The binder covers a surface of a thioredoxin-like fold domain-containing protein from Pseudomonadota where several loops meet the ends of short helical stretches. This surface offers exposed backbone, a few hydrophobic side chains and a basic rim. No binding has been measured, and every structure and outcome here is a computed prediction.

Target sequence: MNRRTFVVAGLLVGSMRLPAQAASALEVIYIGGSDCQPCKAWKNKYKAQWLASAEYRQVTWIEVEPPKLKEAYQERFWPGDLKPILDQLPRKSGTPRFLVVLDGKVVANELGVSHWTRIVEVLRKQLA

Starting binder, a 63-residue minibinder: LRFRFRGRRYRAYPDEDDDNVFYFYDEDEDSVYYIELDERAYRRILRGDRRAARRALRRYLRQ

The two are predicted to dock like this:
């Protein structure tokens, strides 16, 4: 398990966030909502497997999951240091959305449960 | 409201609170958008107008 665990509706940066540990700057951001049916489907199908994976242990996993999916892209629910990432997104709607961020740059942006395996593929390339 | 758009199946439904918001659930991608609509589009989709739903989604995806 990585040592920085955020569970966030309204999480502010700094309270539980640690500096990157040598591995640095590879982050995976999940964007969802507590009322989002396909987000629940992803959790049921993939989350346990993901949390047990080698890839999970090598990245910083960040969840942005406010109570309503319509709130998912509101700045107040994002850690402050991730605002530049939010500002880069071409669409500020759609859940579940998965981002892979390398050194502050979005290198993968996948929407929907059906595209989750593309995220794992990207991570395997980055970590190879 | 169920409809097809660009080969994928969608279900559109209104937000419980905001009277200008619809959700567009992509049943093939297993994802959901929220889209703010103008009053005309909102009323038409609420009445089951599939053509209006497709127009709203098309406009949103072009932006």
């Amino acid at each position: 398990m990585n040592r920085r665990t955020f569970v966030v509706a309204g999480l502010l940066v700094g309270s539980m966030r640690l500096p990157a540990q040598a591995a640095s700057a590879l982050e995976v951001i999940y964007i969802g909502g507590s009322d989002c049916q396909p987000c629940k489907a992803w959790k049921n199908k993939y989350k346990a497997q993901w949390l047990a994976s080698a890839e999970y242990r090598q990245v910083t996993w960040i969840e942005v999951e406010p109570p309503k999916l319509k709130e998912a892209y509101q700045e107040r629910f994002w850690p402050g240091d991730l605002k530049p990432i939010l500002d880069q997104l071409p669409r500020k709607s759609g859940t579940p959305r998965f981002l892979v961020v390398l050194d502050g740059k979005v290198v993968a942006n996948e929407l929907g449960v059906s595209h989750w395996t593309r995220i794992v593929e990207v991570l395997r390339k980055q970590l190879a | 409201l169920r409809f097809r758009f660009r080969g994928r199946r969608y279900r559109a439904y209104p937000d419980e609170d905001d009277d200008n918001v619809f959700y567009f659930y992509d049943e093939d991608e297993d994802s959901v958008y929220y889209i703010e609509l103008d009053e005309r589009a909102y009323r038409r989709i609420l009445r089951g107008d599939r053509r209006a739903a497709r127009r709203a989604l098309r406009r949103y995806l072009r932006q």

The binder's fourth strand, residues 30–34, lies along the target, with V32 resting on target P38 and L69. An acidic binder loop faces target K70, and the binder's second helix ends beside target R91. Each design mutates the working design, the best so far, and is compared with it.

## Design 1: D15E/Y23W

Here D15E/Y23W is examined. Predicted binding is greatly diminished. In the acidic loop, D15 forms a salt bridge with target K70, whereas the longer glutamate finds no steady partner. On the third strand, Y23 lies against target L69 and K70; tryptophan keeps L69 but trades K70 for target D35. Both mutations loosen the hold on K70, and their effects cannot be separated.

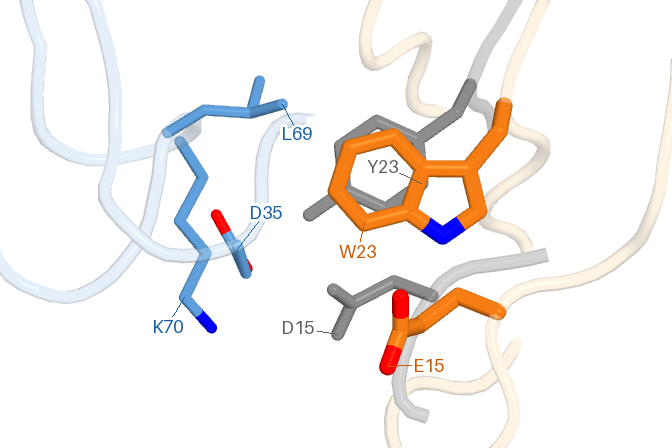
D15E/Y23W near target D35, L69 and K70, with old side chains gray, new ones orange and target residues blue. These views use one predicted model apiece and draw its polar contacts as dashes; the text goes by what most predictions agree on, which may be fewer bonds.

## Design 2: D18W/Q63E

Set against the working design, D18W/Q63E is predicted to be far worse. D18 also pairs with target K70, and the uncharged tryptophan only grazes that lysine. At the binder's C-terminus, residue 63 stays marginal to target R91 as either glutamine or glutamate. The lost salt bridge is a plausible cause, though it is not tested alone.

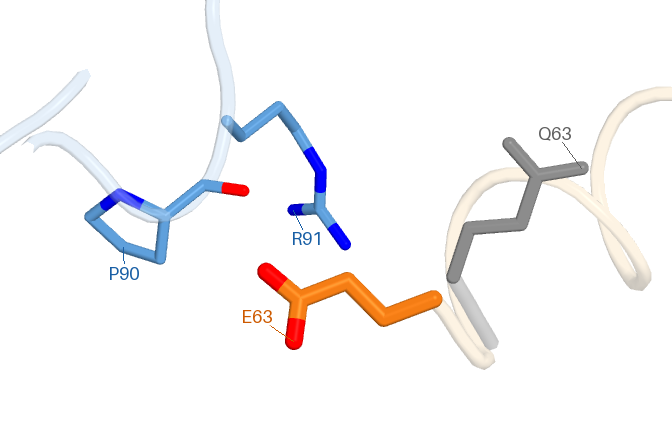
Q63E beside target P90 and R91.

## Design 3: Y60L

Relative to the working design, Y60L strengthens the predicted association. Tyrosine at this position in the second helix leans on target R91 and S93. Leucine stays against R91 and adds a hydrogen bond to it from its own backbone. The smaller side chain may let the helix end settle closer while still covering the arginine's aliphatic stem. Y60L enters the working design.

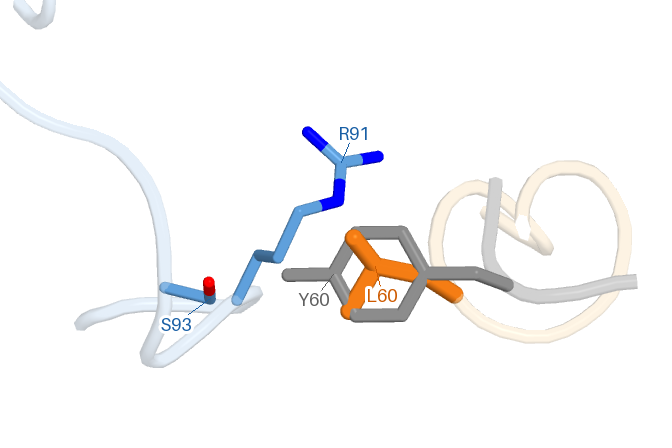
Y60L with target R91 and S93.

## Design 4: Y23L

The predicted change in binding for Y23L is a large decrease. Leucine scarcely reaches target L69, on which the tyrosine rests. The effect spreads, as binder V32 also leaves L69 and D15 loses its salt bridge to target K70. The ring apparently supports its neighbours in a way that a shorter hydrophobic side chain cannot.

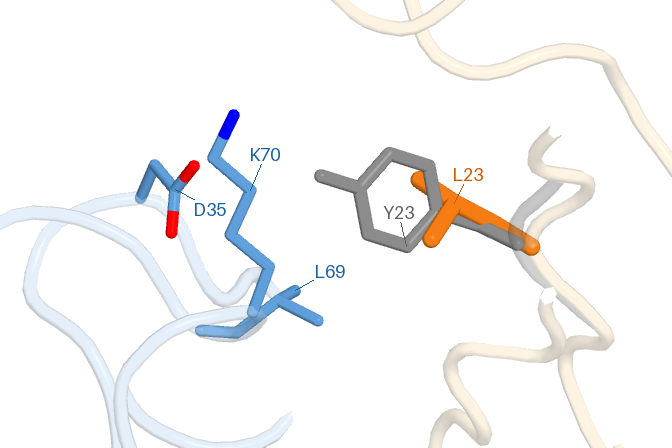
Y23L near target D35, L69 and K70.

## Design 5: D17N/S31E

The next pair is D17N/S31E, and modelled binding is much reduced. D17 forms a salt bridge with target K68, which neutral asparagine cannot replace. On the fourth strand, residue 31 contacts target L111 before and after, but now brings a charge to that hydrophobic side chain. Nearby, binder E29 loses its backbone hydrogen bonds to target S114. Either mutation could be responsible.

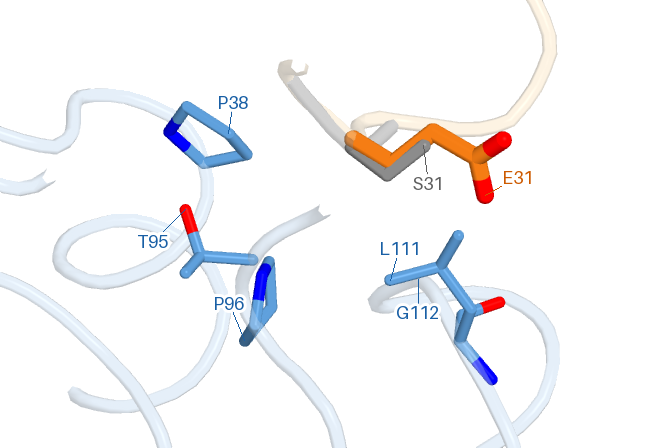
S31E with target P38, T95, P96, L111 and G112.

## Design 6: E29N/L60S

Compared with the working design, E29N/L60S is predicted to be worse. E29, in the loop before the fourth strand, lies on target L111 and H115. Asparagine gives up this packing, although it makes hydrogen bonds in the same region. Serine at 60 loses both the packing and the backbone bond to target R91, perhaps because it is too small and polar to cover the arginine.

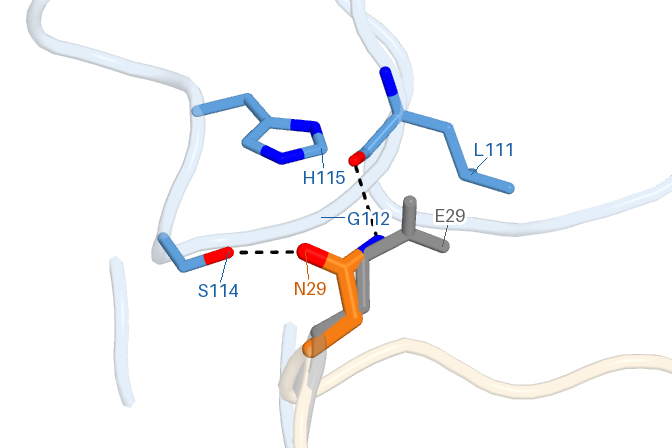
E29N near target L111, G112, S114 and H115.

## Design 7: V32A/L61F

V32A/L61F greatly weakens the predicted association. Alanine keeps the strand's backbone pairing with target T95 and its contact with P38, but falls short of L69. At the helix end, F61 still leans on target R91, without the backbone hydrogen bond that L61 makes. A gap at the centre of the interface could be costly, but this pair cannot establish that.

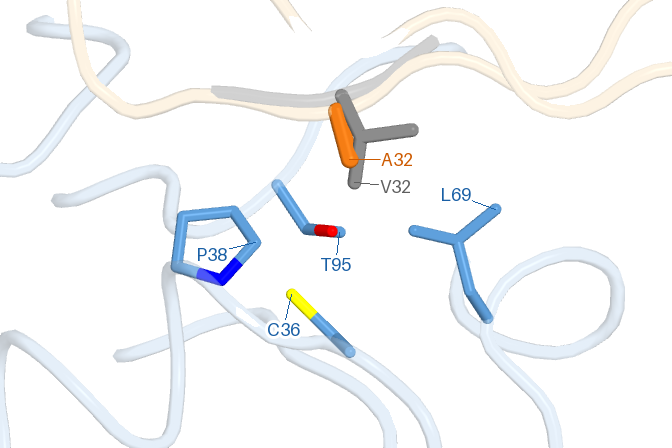
V32A among target C36, P38, L69 and T95.

## Design 8: Q63R

For Q63R, the computed binding shows essentially no change. Glutamine only brushes target P90 and R91, and arginine only brushes R91. Even a like charge seems to matter little at such a loosely engaged terminus. The working design keeps Q63.

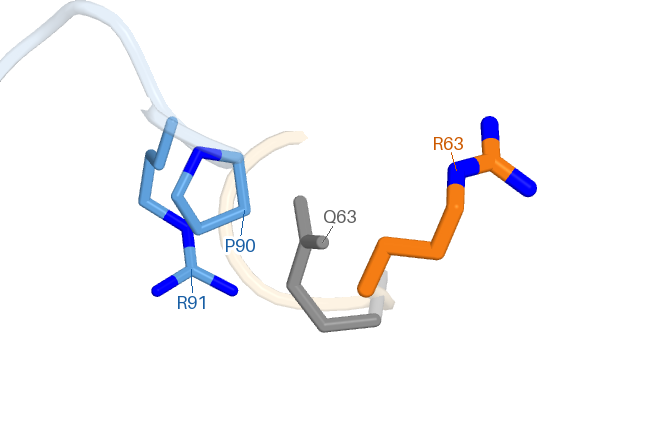
Q63R beside target P90 and R91.

## Design 9: L61F

Here L61F is examined alone. Predicted binding is about the same, and leucine is retained. Both residues lie against target R91 and bond to it through their backbone. This tolerance points to V32A as the main source of the loss in design 7.

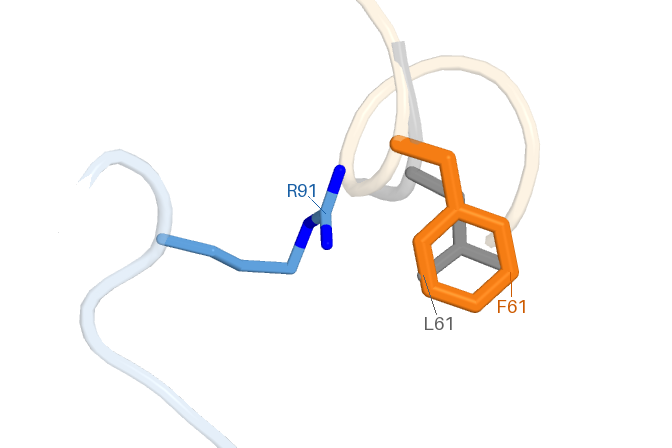
L61F against target R91.

## Design 10: Y25L

Y25L is predicted to be roughly equivalent to the working design. On the third strand, either side chain covers target P38, so a nonpolar surface seems sufficient here. Hydrogen bonding to target V113 and S114 shifts partly from binder E29 to D30. Y25 stays.

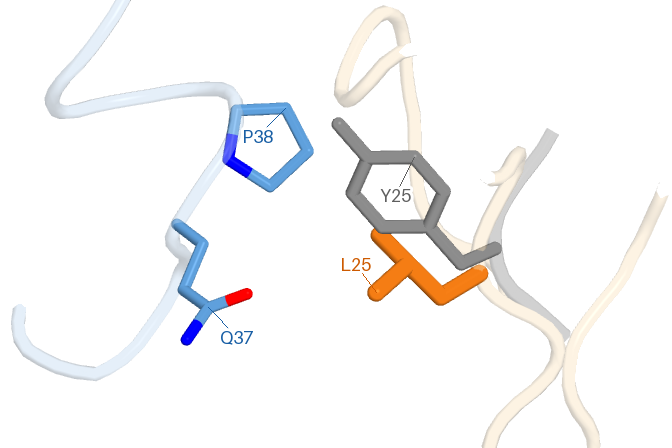
Y25L near target Q37 and P38.

## Design 11: V32Y

Relative to the working design, V32Y sharply weakens the modelled association. Tyrosine retains valine's contacts with target P38, L69 and T95 and reaches C36 as well. However, binder L60 comes away from target R91, suggesting that the bulky ring shifts the binder. Together with the alanine result, this implies a site closely sized to valine.

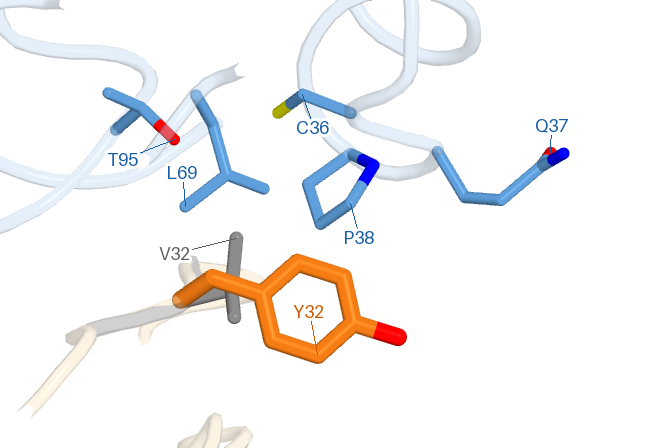
V32Y among target C36, Q37, P38, L69 and T95.

## Design 12: D28K/E29A

The predicted change for D28K/E29A is an increase in binding. D28 is barely in contact with target S114, whereas K28 bonds to it through its backbone. Alanine sheds the glutamate's contacts with target L111 and H115 but preserves the backbone bonds to V113 and S114. This loop therefore seems to work mainly through its main chain. The gain cannot be assigned to either mutation, and both are carried forward.

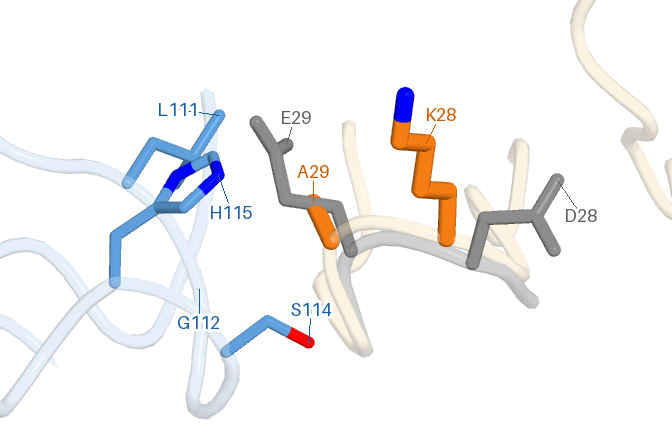
D28K/E29A with target L111, G112, S114 and H115.

## Design 13: D30N

With D30N, predicted binding is essentially unaffected. At the start of the fourth strand, aspartate and asparagine both sit against target V113 and pair with its backbone. The negative charge appears dispensable, but with no gain the working design is unchanged.

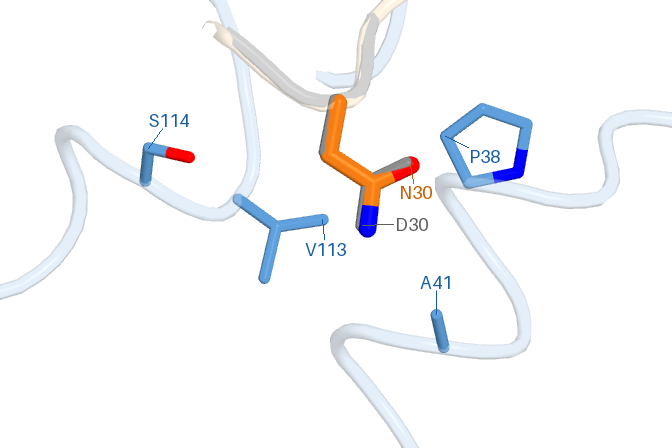
D30N near target P38, A41, V113 and S114.

## Design 14: D15W/L61E

Against the working design, D15W/L61E is computed to be far worse. Tryptophan abandons the salt bridge to target K70 for contact with D35, and binder D17 loses target K68 as well. E61 hardly meets target R91, despite their opposite charges. Leucine and phenylalanine both pack there, which suggests that the position suits nonpolar bulk, though the two mutations are confounded.

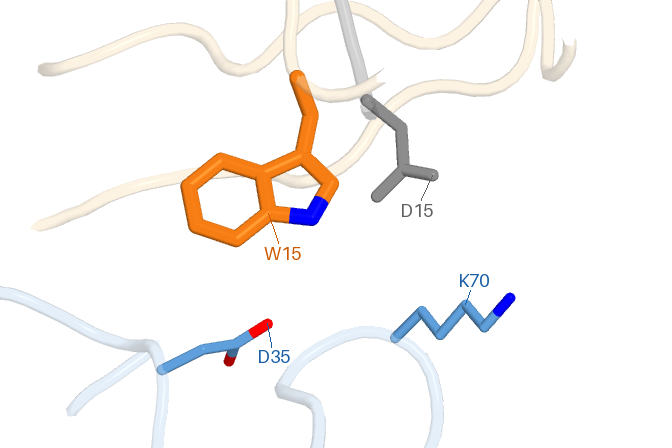
D15W near target D35 and K70.

## Design 15: D17W/Y23E

D17W/Y23E markedly weakens the predicted association. Tryptophan removes the salt bridge to target K68, and glutamate offers little to the hydrophobic target L69. As with Y23L, binder D15 also loses its pairing with target K70. Both mutations remove contacts, so their shares of the loss are unknown.

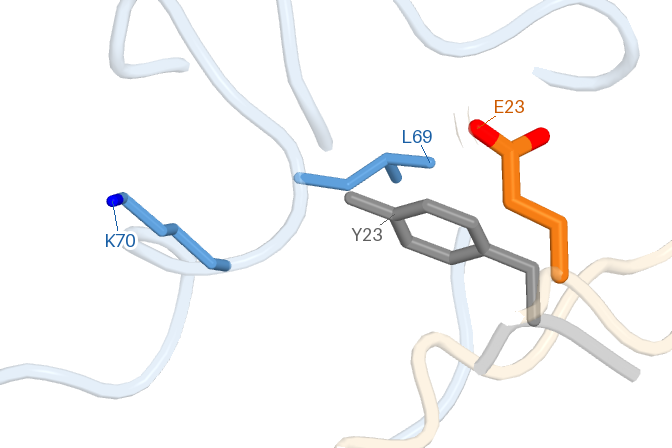
Y23E beside target L69 and K70.

## Design 16: D30N/Y34F

For D30N/Y34F, the predicted change is an increase in binding. N30 keeps its hold on target V113 and also meets P38. Y34, on the same strand, lies against target L69, K70 and S93 and bonds to the backbone of K92. Phenylalanine forfeits that bond but adds packing on target Y73, perhaps because the ring seats better without its hydroxyl. Since D30N alone is neutral, Y34F probably supplies the gain, alone or in concert with it. Both join the working design.

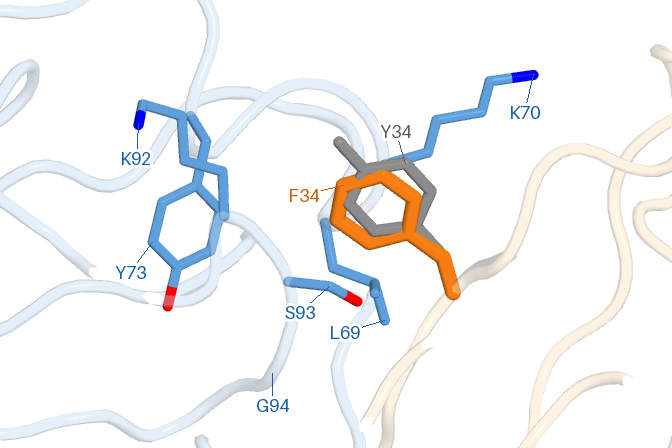
Y34F among target L69, K70, Y73, K92, S93 and G94.

## Design 17: A29L

Here A29L is examined. Modelled binding is little changed, and alanine stays. Leucine restores packing on target L111 and H115 while keeping the backbone bonds to V113 and S114. Extra side-chain contact evidently need not bring a predicted gain.

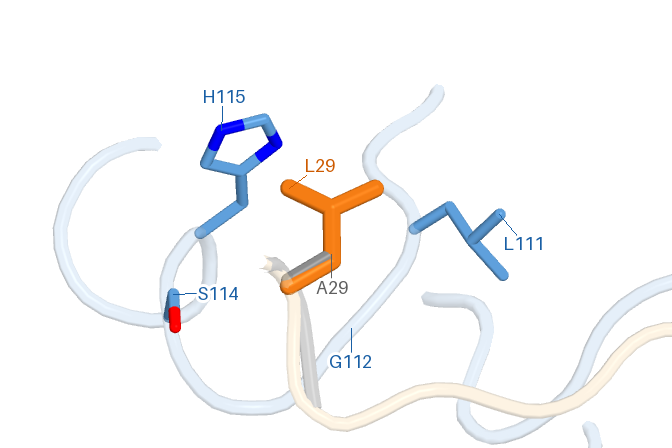
A29L with target L111, G112, S114 and H115.

## What the target wants

The best design overall is design 16, which carries D28K/E29A/D30N/Y34F/Y60L. It is predicted to bind far better than the starting binder, with a confidently modelled interface.

Final sequence: LRFRFRGRRYRAYPDEDDDNVFYFYDEKANSVYFIELDERAYRRILRGDRRAARRALRRLLRQ

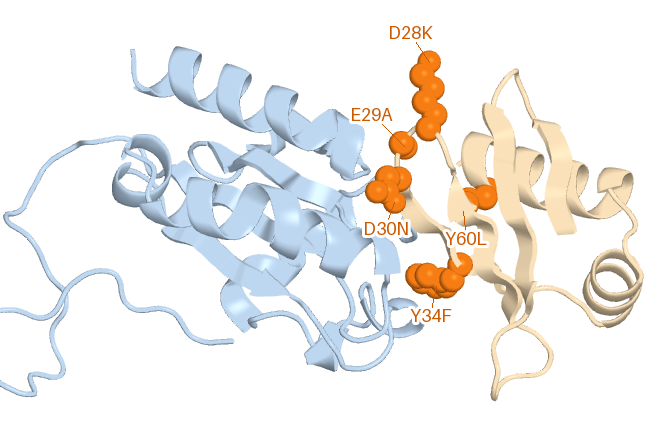
The final complex, with the target pale blue, the binder pale orange and side chains that differ from the start as orange spheres.

The predictions favor a binder loop and strand, residues 28–34, that form backbone hydrogen bonds with target S93, T95, V113 and S114. At the centre, they favor valine at 32 between target P38 and L69, flanked by tyrosine at 23 and phenylalanine at 34. At target R91, they favor leucine at binder position 60 and leucine or phenylalanine at 61. Binder positions 25, 29, 30 and 63 tolerate some variation.

On the basic rim, they favor aspartates at binder positions 15, 17 and 18 facing target K68 and K70, although these are only ever mutated alongside other residues. The changes to avoid, by these predictions, are shrinking or enlarging V32, replacing the Y23 ring, disturbing those salt bridges and, less certainly, putting polar side chains at 60 or 61.